The tail assembly chaperone poses a mixed chemical problem: at this site, an antibody must satisfy exposed strand backbone and cover small nonpolar side chains while accommodating both acidic and basic neighbours. Every structure and outcome here is computed, and none is measured.

Target sequence: MATDKPTVHYSTAKLSKESKDVDPFRVALSNSKVITFPDLMALESEEAEELLDRIEQLRSTWNVLDDWLSKEDAALLRAEKLTRAQLLRLMKTASKYYQDEYADLGEAAASAR

Starting antibody Fv: VH: QVQLQESGPGLVKPSETLSLTCTVSGFSVKNRTWHWVRQAPGKGLEWLGVIMQTGDKWYNTPFTSRLTISVDTSKNQFSLKLSSVTAADTAVYYCARIHFSSLSHWGQGTLVTVSS VL: EIVLTQSPDFQSVTPKEKVTITCRASQSVSKTLHWYQQKPDQSPKLLIKHASELISGIPSRFSGSGSGTDFTLTINSLEAEDAATYYCQQSYYAYATFGQGTKLEIK

Computed backbone of the complex, before any changes:
Amino acid sequence: MATDKPTVHYSTAKLSKESKDVDPFRVALSNSKVITFPDLMALESEEAEELLDRIEQLRSTWNVLDDWLSKEDAALLRAEKLTRAQLLRLMKTASKYYQDEYADLGEAAASAR
Amino acid sequence: QVQLQESGPGLVKPSETLSLTCTVSGFSVKNRTWHWVRQAPGKGLEWLGVIMQTGDKWYNTPFTSRLTISVDTSKNQFSLKLSSVTAADTAVYYCARIHFSSLSHWGQGTLVTVSS
Amino acid sequence: EIVLTQSPDFQSVTPKEKVTITCRASQSVSKTLHWYQQKPDQSPKLLIKHASELISGIPSRFSGSGSGTDFTLTINSLEAEDAATYYCQQSYYAYATFGQGTKLEIK
Repeated sequence: MATDKPTVHYSTAKLSKESKDVDPFRVALSNSKVITFPDLMALESEEAEELLDRIEQLRSTWNVLDDWLSKEDAALLRAEKLTRAQLLRLMKTASKYYQDEYADLGEAAASAR
Repeated sequence: QVQLQESGPGLVKPSETLSLTCTVSGFSVKNRTWHWVRQAPGKGLEWLGVIMQTGDKWYNTPFTSRLTISVDTSKNQFSLKLSSVTAADTAVYYCARIHFSSLSHWGQGTLVTVSS
Repeated sequence: EIVLTQSPDFQSVTPKEKVTITCRASQSVSKTLHWYQQKPDQSPKLLIKHASELISGIPSRFSGSGSGTDFTLTINSLEAEDAATYYCQQSYYAYATFGQGTKLEIK
């Protein structure tokens, strides 16, 4: 006997569970303290797009980091006194980590041709 | 579903190197943070070390000269080597995954006995 | 190096009573302090993360509090199945150190 309802192939509730296994990007500082770059792809979509665009432009460091990191973690990172090049490299590494974790979203779109 | 399983010899002779492998299932080992923890019989948990997503390694102070943690992405495994072992290194050894700052997933543990 | 000191080391407890276990850190770990339960011959199980966040599936009789250096795990109405050893652990530093453990037994 068929169900009383049409088959549901996907749901927003299922979507909300899919990122639970992505490990946040964690960085050990020179004083052994650990900071976390939160998962950019777990942000609400408009918020994520705005922040990702600023990261990819690589023009600002602390304006972006203060929006991306917790207040405590941003302060810890500031205390490292990294050069601009070091900060940009770190930001790009953290961003690329999340791009790689979600790479299947791009691959599925490409193969659908 | 992430699963972790320790494997290796259960008996190691004194002065030799203890070598263990953690096989990761349902999840990639690459670019992730992995821990080793041990527990001597009747004793508490002792953190041994970590390999971070960046490749950086941090070892508990008593082990810095004897411990090596490594990752083998081709086998989806990470490993522990502890050199110059003594009877004091007899313990159950656990591998563990960190998620949101906490050790959320643990292997079942494997007993390693150091004895002649 | 950071040291976590638990109190008590051991406690024999009557069912239904409230149990309090403390963890004191030698330096601030902010809220990055976690609690684990370990039963004989089992791997540790995460109970509480970030001082006070109860893990899904853990009974609500467990709670945690604290920040900085002083942390508490509370079991409000002890059940027989709660007989175990409890550990605190910090991940504020790359050295993910554990407390020495607190063993709870049923009277």

Numbering runs sequentially along each chain and follows no antibody scheme. Binder residues are marked heavy or light; all others belong to the target. The reference is the best design so far, initially the starting Fv.

The first mutant carries light S30F, Y92W and A94E. Light S30 and Y92 hydrogen-bond to target E72, light Y92 also lies against K33, and the backbones of light Y92 and A94 pair with V34 and S32. Predicted engagement wanes sharply. No reliable pose emerges; lost hydroxyls or crowding beside the target strand could be responsible.

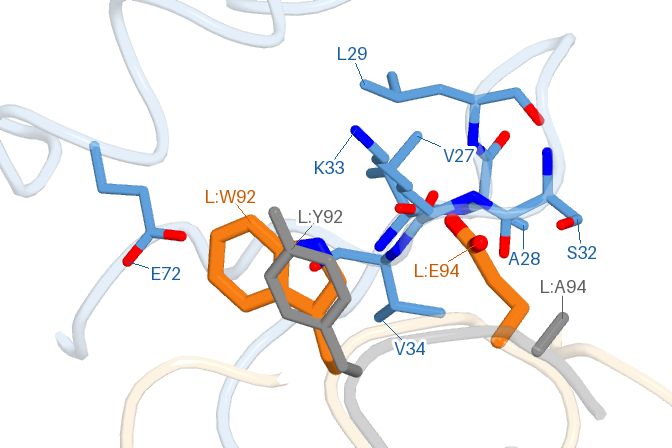
Light Y92W and A94E laid onto the reference pose near S32, V34 and E72, with old side chains gray, new ones orange and target residues blue. Each close-up shows one of several predicted models, with close polar atoms joined by dashes; the description keeps to bonds found in a majority of the models.

The next mutant combines heavy R32K, heavy M52F and light Y93D. Heavy R32 touches D23 and forms a salt bridge with E101, heavy M52 rests on R26, and light Y93 covers S32 and K33. Swap these in and the Fv ends up a stronger predicted binder, becoming the reference. Light D93 hydrogen-bonds to S32 and pairs with the charge of K33, while heavy F52 also reaches A28 and V34. Heavy K32 gives up E101, which heavy N31 picks up. Charge matching and broader packing plausibly help, though their shares cannot be separated.

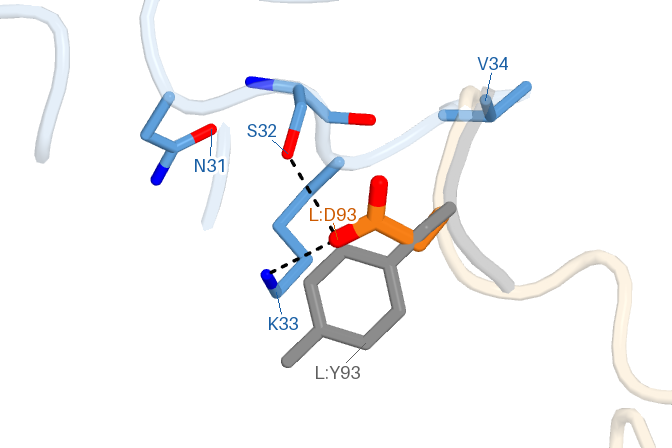
Light Y93D beside target S32 and K33.

Heavy W58Q and R97W replace a CDR-H2 ring lying over A28 and S32 and a CDR-H3 cation paired with D21 and D23. The model shows a large loss in affinity and cannot place the antibody with confidence. Removing both a broad packing surface and the acidic loop's countercharge is a likely cause.

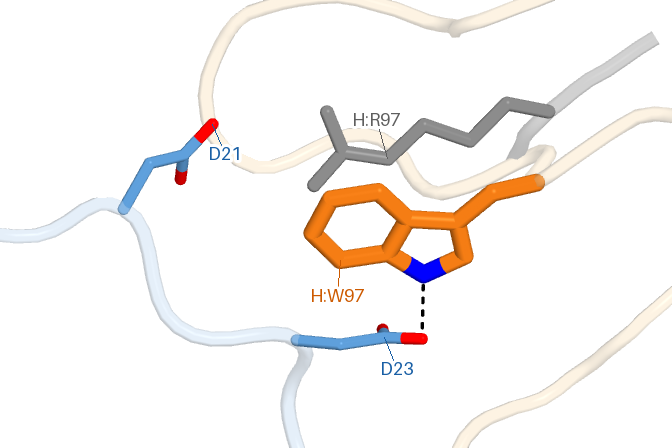
Heavy R97W beside target D21 and D23.

Heavy W58F comes with light S91R. The tryptophan covers A28 and S32, and the serine's backbone hydrogen-bonds to R26. In the prediction, this mutant underperforms the reference by far. Its pose is uncertain. Phenylalanine offers less surface, and a new arginine near target R26 may bring repulsion or crowding.

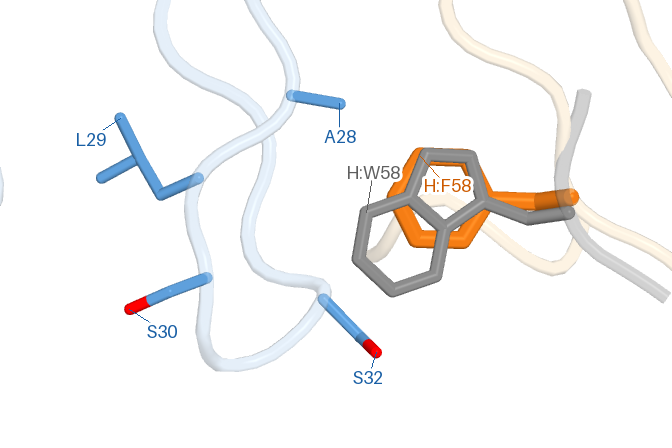
Heavy W58F near target A28 and S32.

Heavy I98S, heavy F100L and light Y92M are tested together. Heavy I98 grazes D23 and R26, heavy F100 sits on P24, and light Y92 contacts K33, V34, E72 and L76. This form is predicted to perform far worse than the reference. Heavy L100 still meets P24 and heavy S98 remains marginal, but light M92 only brushes K33 and V34. The light D93 salt bridge disappears, as do the contacts of heavy F52 and light S91 with R26. The tyrosine may brace CDR-L3, although the heavy replacements could contribute.

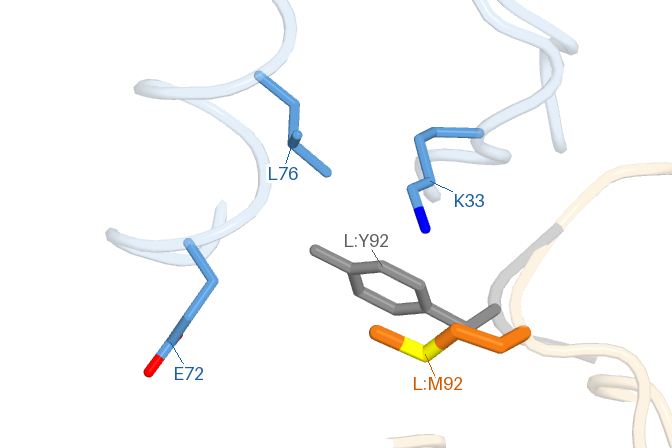
Light Y92M with target K33, E72 and L76.

Heavy K32H and light Y95L alter residues resting against D23 and S32, respectively. The pair is expected to leave the Fv binding less tightly. Heavy H32 gains a hydrogen bond to D23, but light L95 has no persistent contact and light Y92 loses L76. The new bond apparently fails to repay the lost light-chain packing.

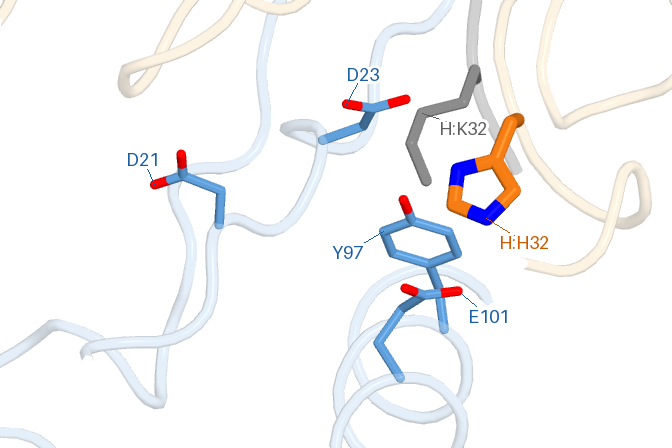
Heavy K32H among target D21, D23, Y97 and E101.

Heavy F52Y, Q53M and W58V all fall in CDR-H2. Heavy F52 covers R26, A28 and V34; heavy Q53 bonds to the P24 backbone and touches Y97; heavy W58 meets A28 and S32. Modelled engagement drops steeply, with no dependable pose. Methionine cannot reproduce the amide's hydrogen bonding and valine lacks the indole's reach, either of which might explain it.

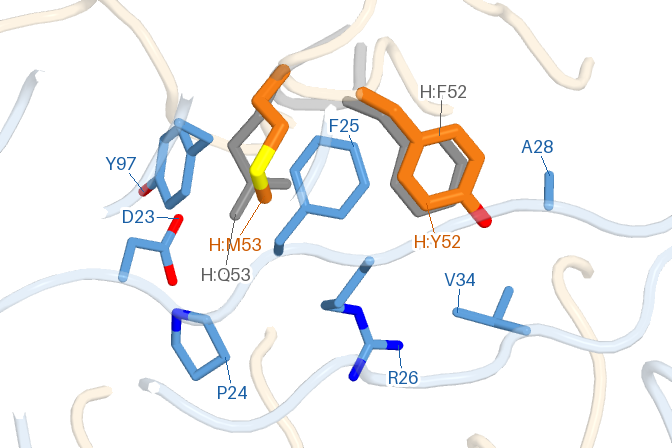
Heavy Q53M and F52Y near target P24, R26, V34 and Y97.

Heavy Q53F and W58M again change the glutamine at P24 and the tryptophan over A28 and S32. With them, the Fv ends up a much weaker predicted binder. Its placement is unresolved. Since heavy F52 is untouched here, at least one of the other two positions appears to matter.

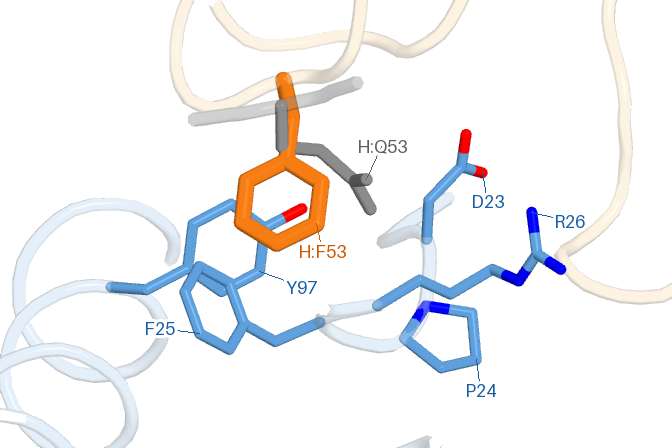
Heavy Q53F laid onto the reference pose near target P24, F25 and Y97.

Heavy T33W accompanies light A94Y. The threonine only skims D23 and R26, whereas the alanine nestles against S32 and shares a backbone hydrogen bond with it. Computed affinity shows a large loss relative to the reference. There is no trustworthy pose to inspect, but one or both rings may be too bulky for these positions.

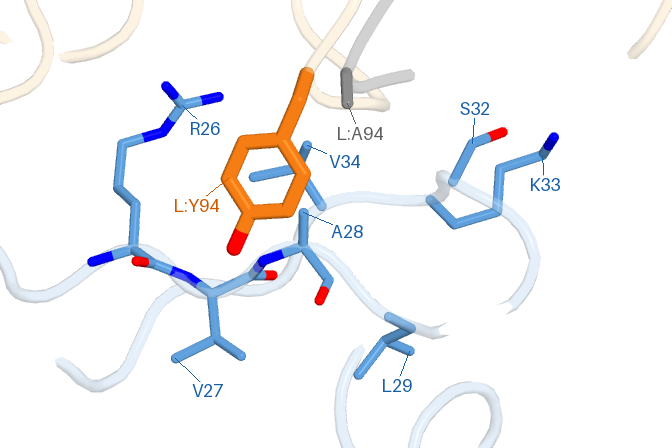
Light A94Y laid onto the reference pose near target A28, S32 and V34.

In the mutant with heavy F27Y, F52I and R97I, the first position has no stable target contact, the second covers R26, A28 and V34, and the third pairs with D21 and D23. The model ranks it far below the reference and settles on no clear complex. Loss of the arginine's charge is again a suspect, though a branched isoleucine may also fit poorly at heavy 52.

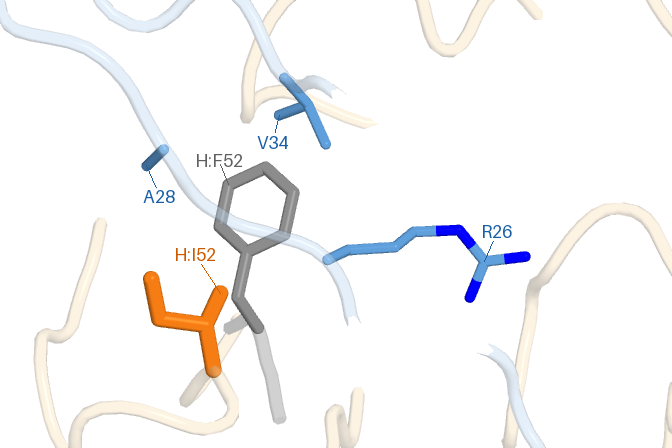
Heavy F52I beside target R26, A28 and V34.

Heavy T54R and light D93N replace a threonine against F25 and the aspartate that engages S32 and K33. Against the target, this form is predicted to fare far worse than the reference. Its contacts cannot be assigned reliably. Asparagine keeps the shape but loses the charge that suits K33, and arginine may be awkward beside F25.

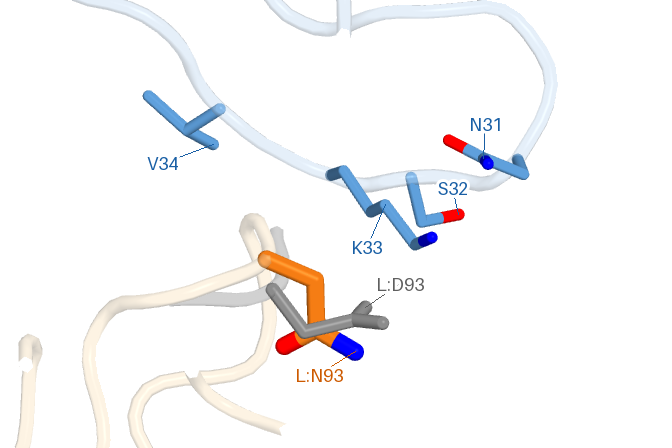
Light D93N beside target S32 and K33.

Light S30N and A94S change the serine bonded to E72 and the alanine against S32. They are expected to leave binding much looser. No convincing pose results, so contacts do not explain why such modest replacements cost so much.

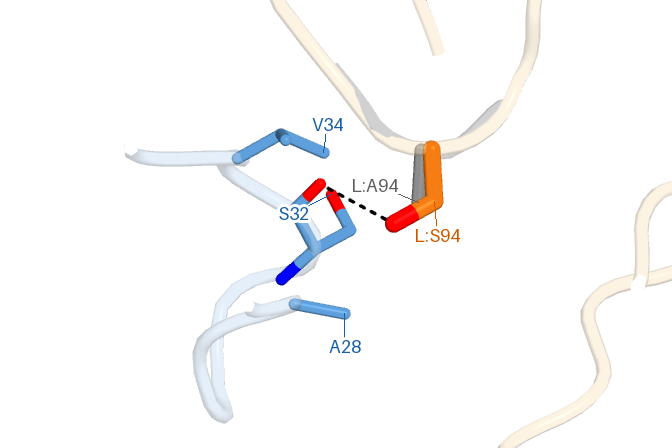
Light A94S near target A28, S32 and V34.

Heavy T33E and H99N alter the threonine at the fringe of D23 and R26 and a histidine hydrogen-bonded to D23. Predicted engagement intensifies, and this mutant becomes the reference. Heavy E33 lies against R26 and forms a salt bridge with it, heavy S101 gains a hydrogen bond to the same arginine, and heavy N99 bonds to D21. Heavy K32 loses D23 and light Y92 loses L76. Giving R26 a countercharge probably outweighs these losses, though neither replacement is tested alone.

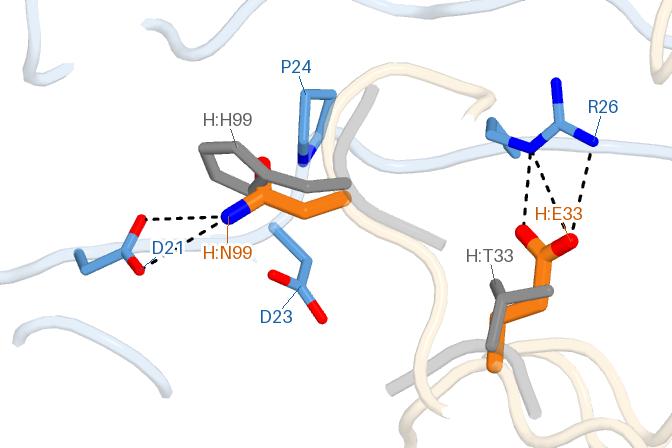
Heavy H99N and T33E with target D21, D23 and R26.

Heavy F52M and N99H restore two starting residues. In the reference, the phenylalanine covers R26, A28 and V34, and the asparagine bonds to D21. Swap them and the Fv ends up a stronger predicted binder, so both replacements are carried forward. Heavy M52 keeps the same packing partners, heavy H99 bonds to both D21 and D23, and heavy Q53 regains hydrogen bonds to Y97 and the R26 backbone. Flexible methionine may let its neighbour settle, and histidine may span the acidic loop better. The earlier gains may therefore owe more to the replacements that accompanied heavy M52F and H99N.

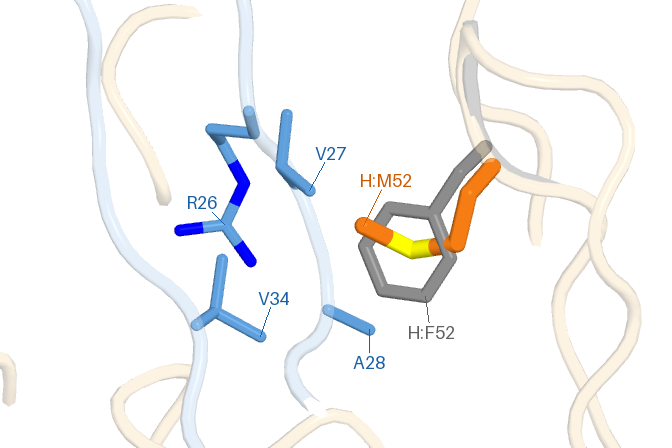
Heavy F52M against target R26, A28 and V34.

Heavy M52E and Q53V replace the methionine over R26, A28 and V34 and the glutamine that touches F25 and bonds to P24, R26 and Y97. Predicted affinity falls far below that of the reference, and the pose is indeterminate. Although R26 is nearby, glutamate probably suits the nonpolar A28 and V34 poorly, and valine has no side-chain hydrogen bonds to offer.

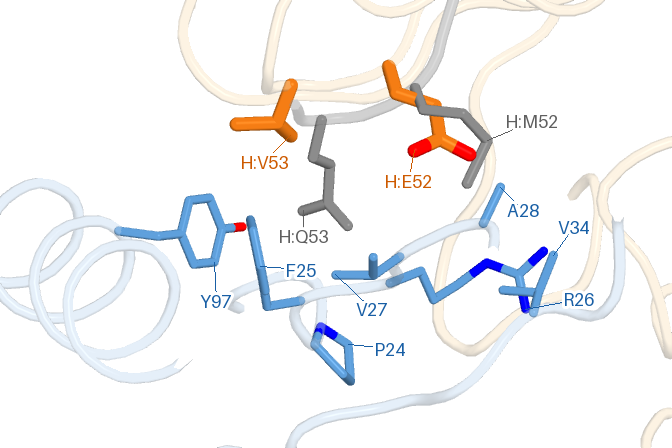
Heavy Q53V and M52E laid onto the reference pose near target P24, R26, V34 and Y97.

The best design overall is the reference reached with heavy F52M and N99H. It differs from the start by heavy R32K, heavy T33E and light Y93D, ranks far above it, and has a confidently predicted interface.

Final Fv: VH: QVQLQESGPGLVKPSETLSLTCTVSGFSVKNKEWHWVRQAPGKGLEWLGVIMQTGDKWYNTPFTSRLTISVDTSKNQFSLKLSSVTAADTAVYYCARIHFSSLSHWGQGTLVTVSS VL: EIVLTQSPDFQSVTPKEKVTITCRASQSVSKTLHWYQQKPDQSPKLLIKHASELISGIPSRFSGSGSGTDFTLTINSLEAEDAATYYCQQSYDAYATFGQGTKLEIK

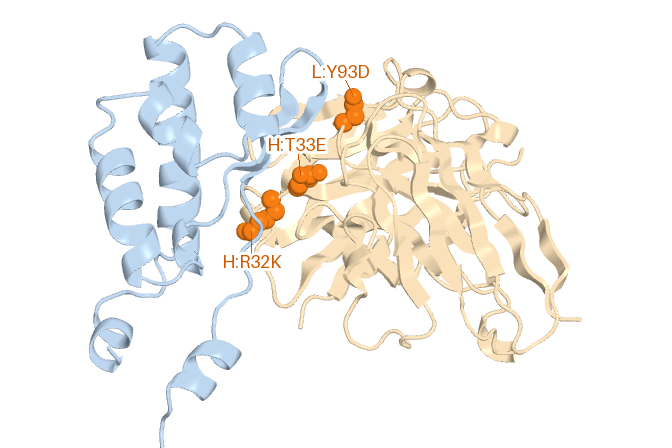
The whole final complex, with the target pale blue, the binder pale orange and side chains that differ from the start as orange spheres.

The predictions favor a binder that answers this target's charges locally: acids at heavy 33 and light 93 for R26 and K33, arginine at heavy 97 and histidine at heavy 99 for the loop bearing D21 and D23, and a cation at heavy 32 for E101. They also favor hydrogen bonds to the target backbone, made by glutamine at heavy 53 and by the main chain of light 92 and 94.

For packing, the preferred design has methionine at heavy 52 and tryptophan at heavy 58 around A28, threonine at heavy 54 on F25, and phenylalanine at heavy 100 on P24. Tyrosine at light 95 meets S32, while tyrosine at light 92 covers K33 and joins light S30 in bonding to E72.

The predictions disfavor mutants that shrink heavy W58, make heavy Q53 nonpolar, remove the charge of heavy R97 or light D93, replace those light-chain tyrosines, or enlarge light S30, S91 or A94. Because every mutant combines replacements, each of these preferences remains an inference about its position.